# Mutating a nanobody against 6939_t:CDS:1

The target was 6939_t:CDS:1, from Glomeromycetes.

Target sequence: MESNIGIESNTNHELREYSHDDRERPPNEIWFYNRGEAYFELSNFAEGFPILAYLPISSTNKAMIDSTCQDKWPTSEHLFQAMKFRETRPDIAEKIRHCSSARDALNLSRLHPEFIDPTWHETKLEVMEWVVKQKFTQHKVLADILLATGDKILVEHTQFDKFWGDGGNGQGNNHLGKVLMRVRSSIREARM

Starting nanobody, numbered sequentially along the chain: QVQLQQSGGGLVQAGGSLRLSCAASGRTSSIKGVGWFRQAPGKEREFVGGILLYINYTTYADSVRGRFTISRDDAKATVYLQMNSLKPEDTAVYYCATLLRRYSLTREERYVIWGQGTQVTVSS

Computed backbone of the complex, before any changes:
Amino acid sequence: MESNIGIESNTNHELREYSHDDRERPPNEIWFYNRGEAYFELSNFAEGFPILAYLPISSTNKAMIDSTCQDKWPTSEHLFQAMKFRETRPDIAEKIRHCSSARDALNLSRLHPEFIDPTWHETKLEVMEWVVKQKFTQHKVLADILLATGDKILVEHTQFDKFWGDGGNGQGNNHLGKVLMRVRSSIREARM
Amino acid sequence: QVQLQQSGGGLVQAGGSLRLSCAASGRTSSIKGVGWFRQAPGKEREFVGGILLYINYTTYADSVRGRFTISRDDAKATVYLQMNSLKPEDTAVYYCATLLRRYSLTREERYVIWGQGTQVTVSS
Repeated sequence: MESNIGIESNTNHELREYSHDDRERPPNEIWFYNRGEAYFELSNFAEGFPILAYLPISSTNKAMIDSTCQDKWPTSEHLFQAMKFRETRPDIAEKIRHCSSARDALNLSRLHPEFIDPTWHETKLEVMEWVVKQKFTQHKVLADILLATGDKILVEHTQFDKFWGDGGNGQGNNHLGKVLMRVRSSIREARM
Repeated sequence: QVQLQQSGGGLVQAGGSLRLSCAASGRTSSIKGVGWFRQAPGKEREFVGGILLYINYTTYADSVRGRFTISRDDAKATVYLQMNSLKPEDTAVYYCATLLRRYSLTREERYVIWGQGTQVTVSS
């Protein structure tokens, strides 16, 4: 059975203990992940960039960028994790919004796997792109940072995530990096 | 339950613009997303762009990004496809379709209600 890459041959604990990345970063790539390093602003864990968004209970209404009708989300991580519960358990989504950190928001979400929207795994890429677009269009400084990356490949460089990140060895899907590059293009086109 | 009426389309010269409409009737509150697809003669139907109504998220195929724009008018239960800078390769029958559940916009097999189709012809 080869369906569980990395989990059966590695543990998350072992990867964290030996997560020293000696690989040379290619010159056409920007690697981001760790707090305190350049481009941490691209991470969903980055603080200081709250997002205004309305999460309607019903399935029909538009998300509005109208400060009179919108809730404040401390980080893109808070908003992303809350979207898992917006229809099934809005009370959990609200608790996530009030978490003091992105880590707490993630941990709270992980306590409730049974209440995740049943269609989540089909829509999570679109939700992530929407969340990232809100973050980078609502904060000019972030839009400027993202545009200043030019045409470089943006990589969430971490051994702990092969879906959103590169898996540490470049073999992961890097979906967050791909989303960021699509949002970069969208912002560039809107400023033209 | 849900019915779709398409309008717009026609013949236009390269570089021109057209706006397609997809008007929904019936239980329109059940619609979670609208996708636009097109099929050129002898080719497979392909995704053009779509909107998730509940978060107002839009996405587009690379071949039309920057030229096509999706918008909505909730009072008329209508979604529009604005097509600018049209090219001869945009010639196709265009279909709108609806998602009744919160599925990905690009998964054609998830769309359950389809409009009748509208011909767009772009001459050189």

All structures and effects on binding described here were computed with a model, and none was measured.

1. S104K made a far poorer predicted binder than the starting design, which remained the reference. Ser104, in the binder's CDR3, had hydrogen-bonded to target Glu126. Lysine would seem a natural partner for a glutamate, but the candidate could not be placed reliably on the target, so there were no new contacts to explain the loss.

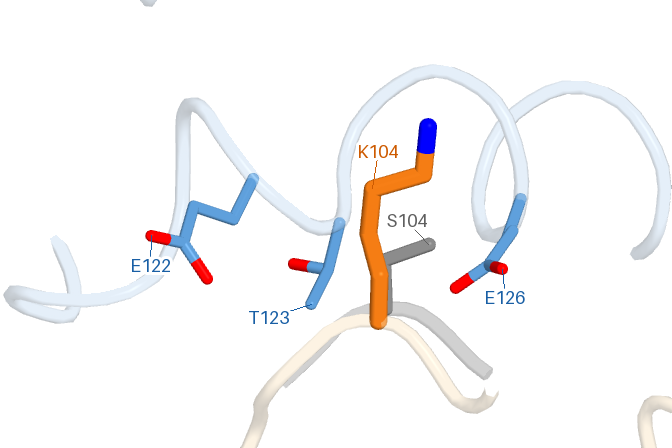
S104K beside target Glu122, Thr123 and Glu126, with the old side chain in gray, the new one in orange and target residues in blue. Each close-up shows one of several predicted models, with close polar atoms joined by dashes; only those that persist from model to model count as bonds in the text.

2. Y54F+N56D+R110K gave a predicted gain and became the reference. In CDR2, Tyr54 had only grazed the target, whereas Phe54 settled against target Met83 and Thr123, perhaps because a ring without a hydroxyl suited that partly nonpolar patch. Binder position 56 made no lasting contact either way, and Lys110 gave up the arginine's salt bridge to target Glu122. Elsewhere, binder Arg102 gained a salt bridge to target Asp117, while binder Tyr57 and Ser104 lost their hydrogen bonds. No single mutation could be credited.

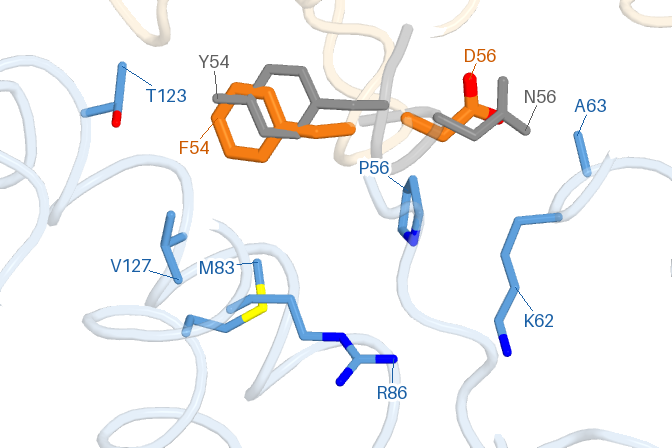
Y54F+N56D, with target residues including Pro56, Met83, Arg86, Thr123 and Val127.

3. S104K, made on this new reference, was predicted to boost binding and was carried forward. Binder Ser104 now only brushed target Glu122 and Thr123, and the longer, positive lysine reached Glu126 to form a salt bridge. The contrast with candidate 1 suggests that its value depended on the surrounding binder residues.

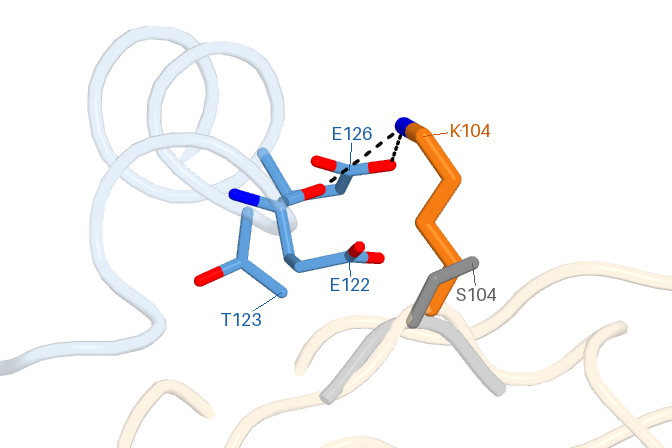
S104K near target Glu122, Thr123 and Glu126.

4. R102D caused a large predicted loss. In the reference, this CDR3 arginine lay against target Asp117 in a salt bridge, hydrogen-bonded to the backbone of Met83, and bonded through its own backbone to Thr119. No credible complex emerged with aspartate, which probably lacked the reach for the side-chain contacts and brought negative charge toward Asp117.

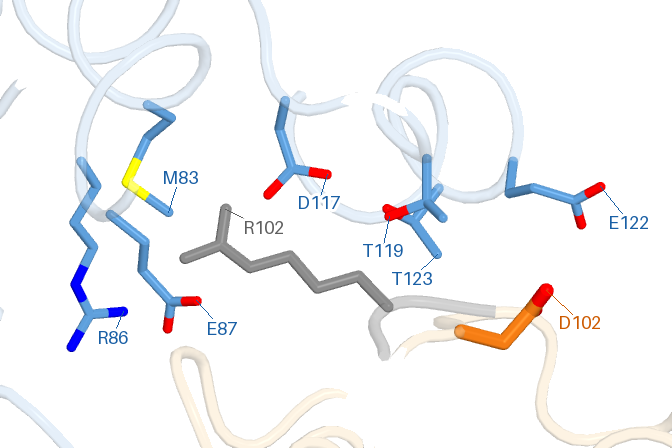
R102D laid onto the earlier design's pose, near target Met83, Arg86, Glu87, Asp117 and Thr119.

5. With I31F+L52W+F54W, predicted binding was weaker. The CDR2 tryptophans touched the same target residues as their predecessors, Thr123 and Glu126 from position 52 and Met83 and Val127 from position 54, while Phe31 in CDR1 found no stable partner. Binder Lys104 gained a backbone hydrogen bond to target Glu122, but binder Ile55 came away from Glu126 and Val127, and Arg102 lost its bond to target Met83. The larger rings may have displaced their neighbours.

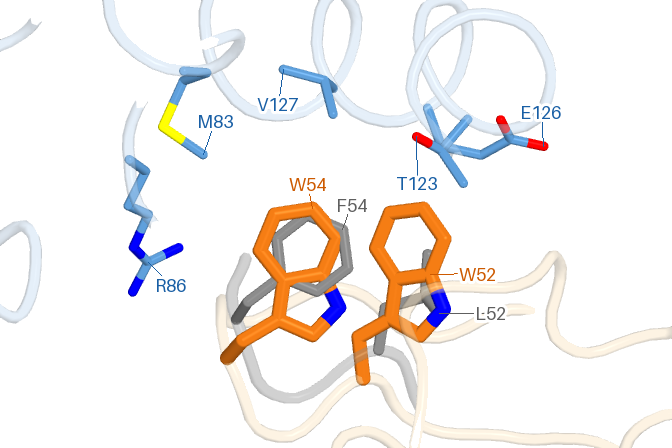
L52W+F54W against target Met83, Arg86, Thr123, Glu126 and Val127.

6. T28L+I55V+Y57N was expected to hurt binding. In CDR2, Val55 still rested on target Glu126, Val127 and Trp130 but lacked the backbone hydrogen bond that Ile55 had made to Trp130. Binder Asn57 kept the tyrosine's contact with Glu126, and position 28 in CDR1 stayed out of the interface. Binder Phe54 traded target Val127 for Thr123, and binder Leu52 and Arg107 lost some packing, suggesting that the smaller side chains seated the loops less well.

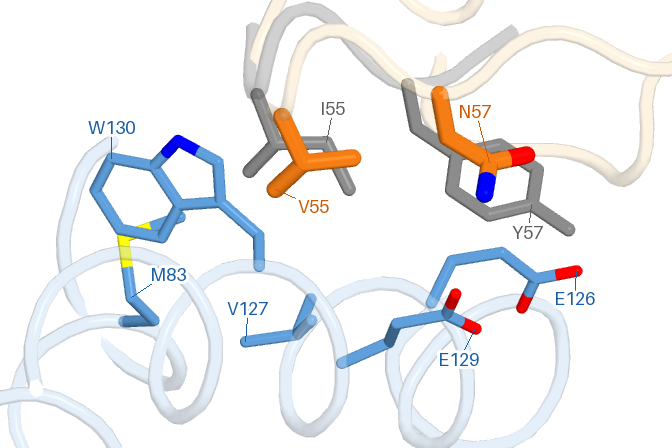
I55V+Y57N beside target Met83, Glu126, Val127, Glu129 and Trp130.

7. I55E was predicted to diminish binding sharply. Binder Ile55 had nestled against target Glu126, Val127 and Trp130, and with glutamate there the model found no dependable binding mode. The likely cost was placing a carboxylate against nonpolar side chains and next to another acid.

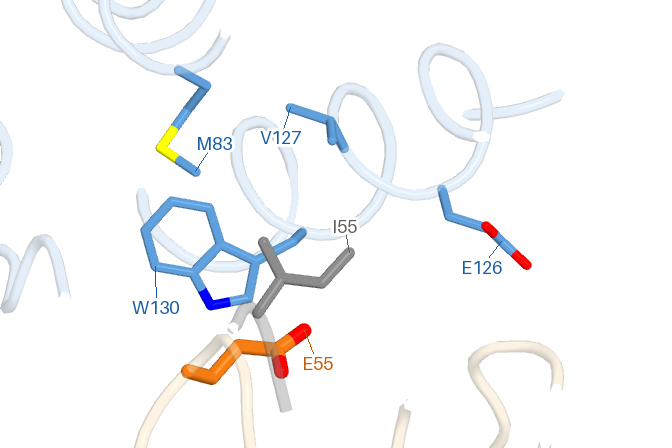
I55E among target Met83, Glu126, Val127 and Trp130.

8. K32N+F54L+Y103N produced a much poorer predicted binder. Every CDR was affected: Lys32 had formed a salt bridge with target Glu87, Phe54 had covered target Met83 and Val127, and Tyr103 had leaned on target Thr119 and Glu122. Removing the charge or either ring could have mattered, but the mutations came together and the candidate's position on the target was uncertain.

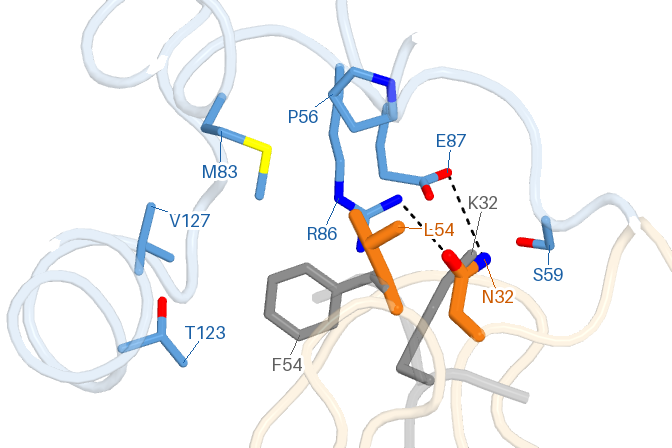
K32N+F54L, with target residues including Met83, Arg86, Glu87 and Val127.

9. K32R+R102D+K110R made predicted binding stronger, and this candidate became the reference. The nanobody shifted on the target. Binder Asp102 gave up the arginine's contacts and formed a salt bridge with target Arg86, although it lay near the acidic Glu87 and Asp117. Binder Arg32 kept the bridge to Glu87 and added contact with target Ser59, while coming close to the positive Arg86. The restored Arg110 paired with target Glu122, and binder Phe54 exchanged its backbone hydrogen bond to Arg86 for packing against that residue and Pro56. Since R102D alone had been a large predicted loss, one or both new arginines presumably supported an arrangement that suited aspartate.

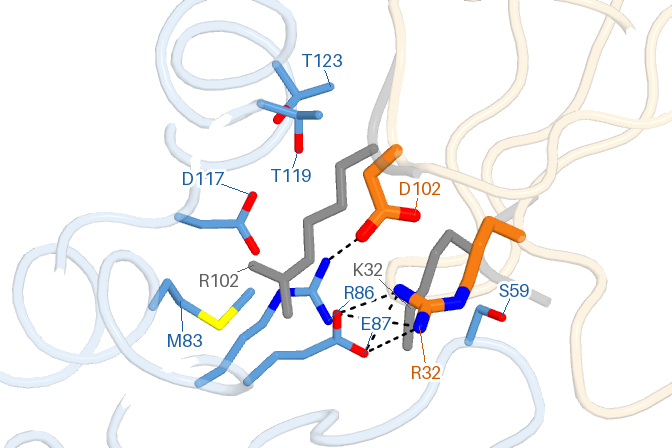
K32R+R102D, with target residues including Ser59, Arg86, Glu87 and Asp117.

10. R107L led to a large predicted loss. Arg107 in CDR3 had made a salt bridge with target Glu122, which leucine cannot do, and the modelled complex became unreliable. Binder Arg110 had paired with the same glutamate, but apparently could not make up for the change.

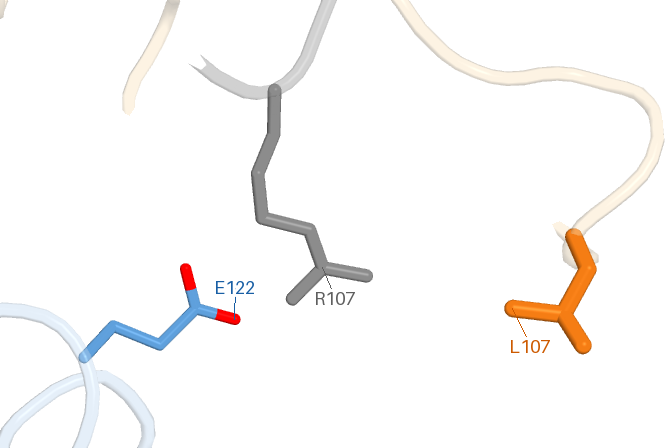
R107L superimposed on the earlier design's pose, beside target Glu122.

11. S30E+I31K+R32L left predicted binding far weaker. This stretch of CDR1 had met target Ser59, lightly through Ser30, by a backbone hydrogen bond from Ile31, and by packing from Arg32. Leucine could not keep the arginine's salt bridge to target Glu87, which was one plausible cause. With no well-defined complex, the effects of the new charges beside it remained unknown.

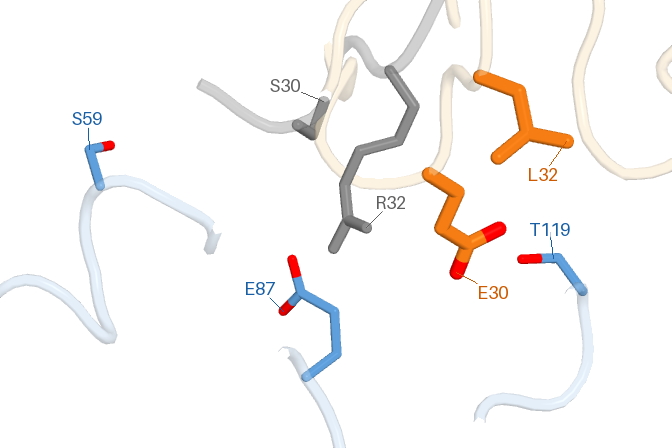
S30E+R32L near target Ser59, Glu87 and Thr119.

12. I55M+D102N+K104Y was expected to hurt binding severely. The mutations removed the charges that had paired binder Asp102 with target Arg86 and binder Lys104 with target Glu126. They also put a flexible methionine where the branched Ile55 had met target Val127 and Trp130. Any of these could have contributed, and the candidate had no trustworthy placement to help distinguish them.

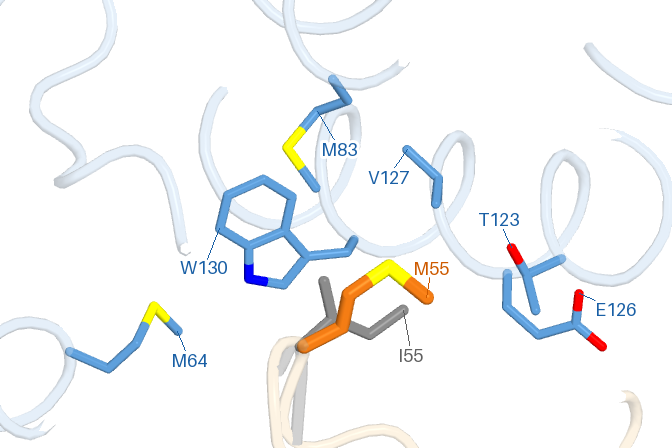
I55M laid onto the earlier design's pose, with target residues including Glu126, Val127 and Trp130.

13. I55V+Y57N+R107Y gave a far poorer predicted binder. In the reference, binder Ile55 and Tyr57 lay along the target helix bearing Glu126, and Arg107 paired with its Glu122. The candidate did not dock convincingly. The same CDR2 mutations had been part of a milder loss in candidate 6, so removing the charge at 107 may have deepened it, in keeping with candidate 10, although the backgrounds differed.

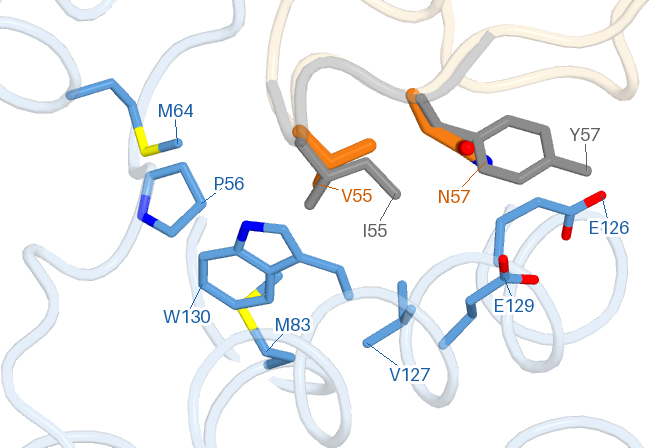
I55V+Y57N overlaid on the earlier design's pose, near target Glu126, Val127, Glu129 and Trp130.

14. F54D+D102Y+R110N was predicted to diminish binding greatly. Binder Phe54 had been lodged among target Pro56, Met83, Arg86 and Val127, a largely nonpolar site that a small acid would probably fill poorly. The other mutations took away the binder's charged partners for target Arg86 at position 102 and Glu122 at position 110. The model settled on no clear arrangement, and the individual costs could not be separated.

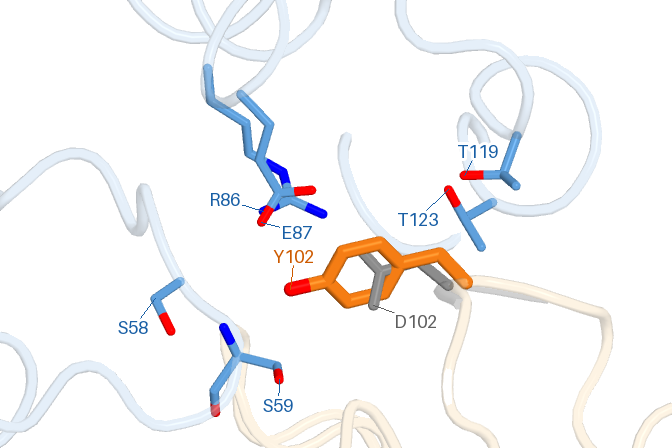
D102Y laid onto the earlier design's pose, with target residues including Ser59, Arg86, Glu87 and Thr119.

15. I31H brought a large predicted loss. Binder Ile31 had hydrogen-bonded to target Ser59 through its backbone, which histidine could in principle also do, yet the candidate could not be positioned with any certainty. The contacts did not explain this, though an effect on the shape of CDR1 is possible.

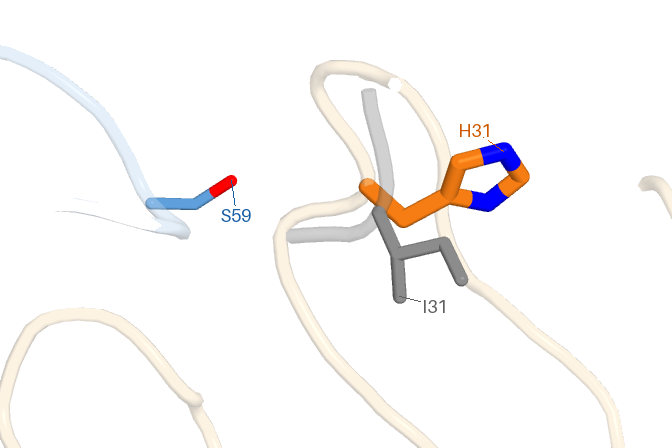
I31H superimposed on the earlier design's pose, beside target Ser59.

16. With D102N+K104S+L105I, predicted binding was weaker. Binder Asn102 lost the salt bridge to target Arg86 and made a backbone hydrogen bond to Thr119 instead. Binder Ser104 kept the backbone bond to target Glu122 but lost the bridge to Glu126, and neither residue at position 105 held a steady contact. Binder Asp56 now touched target Lys62, and binder Arg32 no longer crowded Arg86, but these changes seemingly did not repay the lost charge pairs.

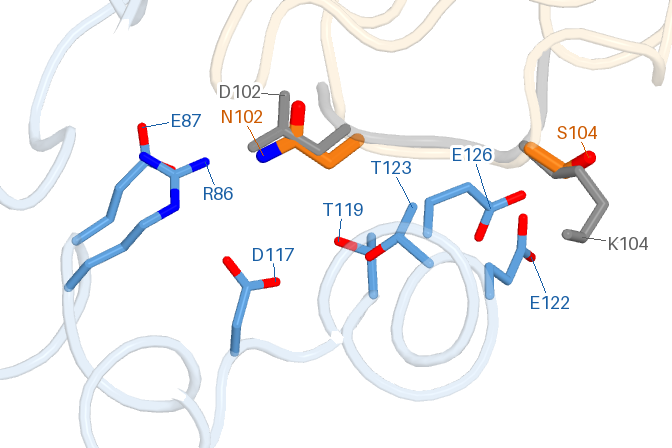
D102N+K104S, with target residues including Arg86, Thr119, Glu122 and Glu126.

17. I55W+Y57K+D102E made a much poorer predicted binder. Tryptophan may have been too bulky for the place binder Ile55 had occupied against target Val127 and Trp130. Lysine removed the ring that had rested on target Glu126, and glutamate kept the charge facing target Arg86 but lengthened its side chain. No reliable complex was available to show which change mattered.

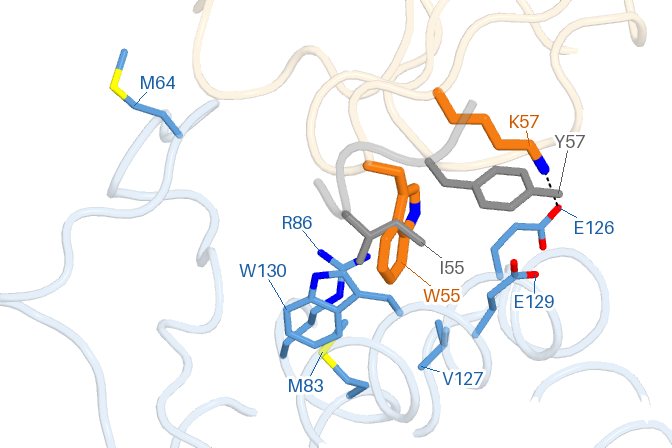
I55W+Y57K, with target residues including Glu126, Val127, Glu129 and Trp130.

The best design overall was candidate 9, a far better predicted binder than the start, with a confidently modelled interface. It carried K32R+Y54F+N56D+R102D+S104K, position 110 having returned to its original arginine.

Final sequence: QVQLQQSGGGLVQAGGSLRLSCAASGRTSSIRGVGWFRQAPGKEREFVGGILLFIDYTTYADSVRGRFTISRDDAKATVYLQMNSLKPEDTAVYYCATLLRDYKLTREERYVIWGQGTQVTVSS

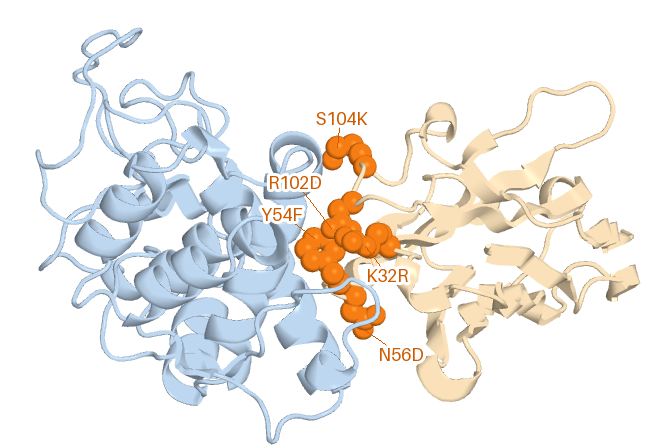
The whole final complex, with the target in pale blue, the binder in pale orange and the side chains that differ from the start as orange spheres.

For this target, the predictions favored a compact hydrophobic patch in CDR2. Binder Phe54 sat among target Pro56, Met83, Arg86 and Val127, and binder Ile55 lay against target Glu126, Val127 and Trp130, flanked by the binder's Leu52 and Tyr57. Around that patch they favored matched charges: binder Arg107 and Arg110 for target Glu122, Lys104 for target Glu126, Arg32 for target Glu87, and Asp102 for target Arg86. Binder Tyr103 added an aromatic contact with target Thr119 and Glu122.

The clearest things to avoid, each isolated by a single mutation, were glutamate at binder position 55, leucine in place of Arg107 and histidine in place of Ile31. Larger or smaller replacements for Phe54 and Ile55 were also disfavored, though only in combination with other changes. Some charges depended on their setting: Lys104 was expected to help only after Y54F+N56D+R110K, and Asp102 only alongside Arg32 and Arg110, so the predictions favored keeping these residues together as they stood in the final design.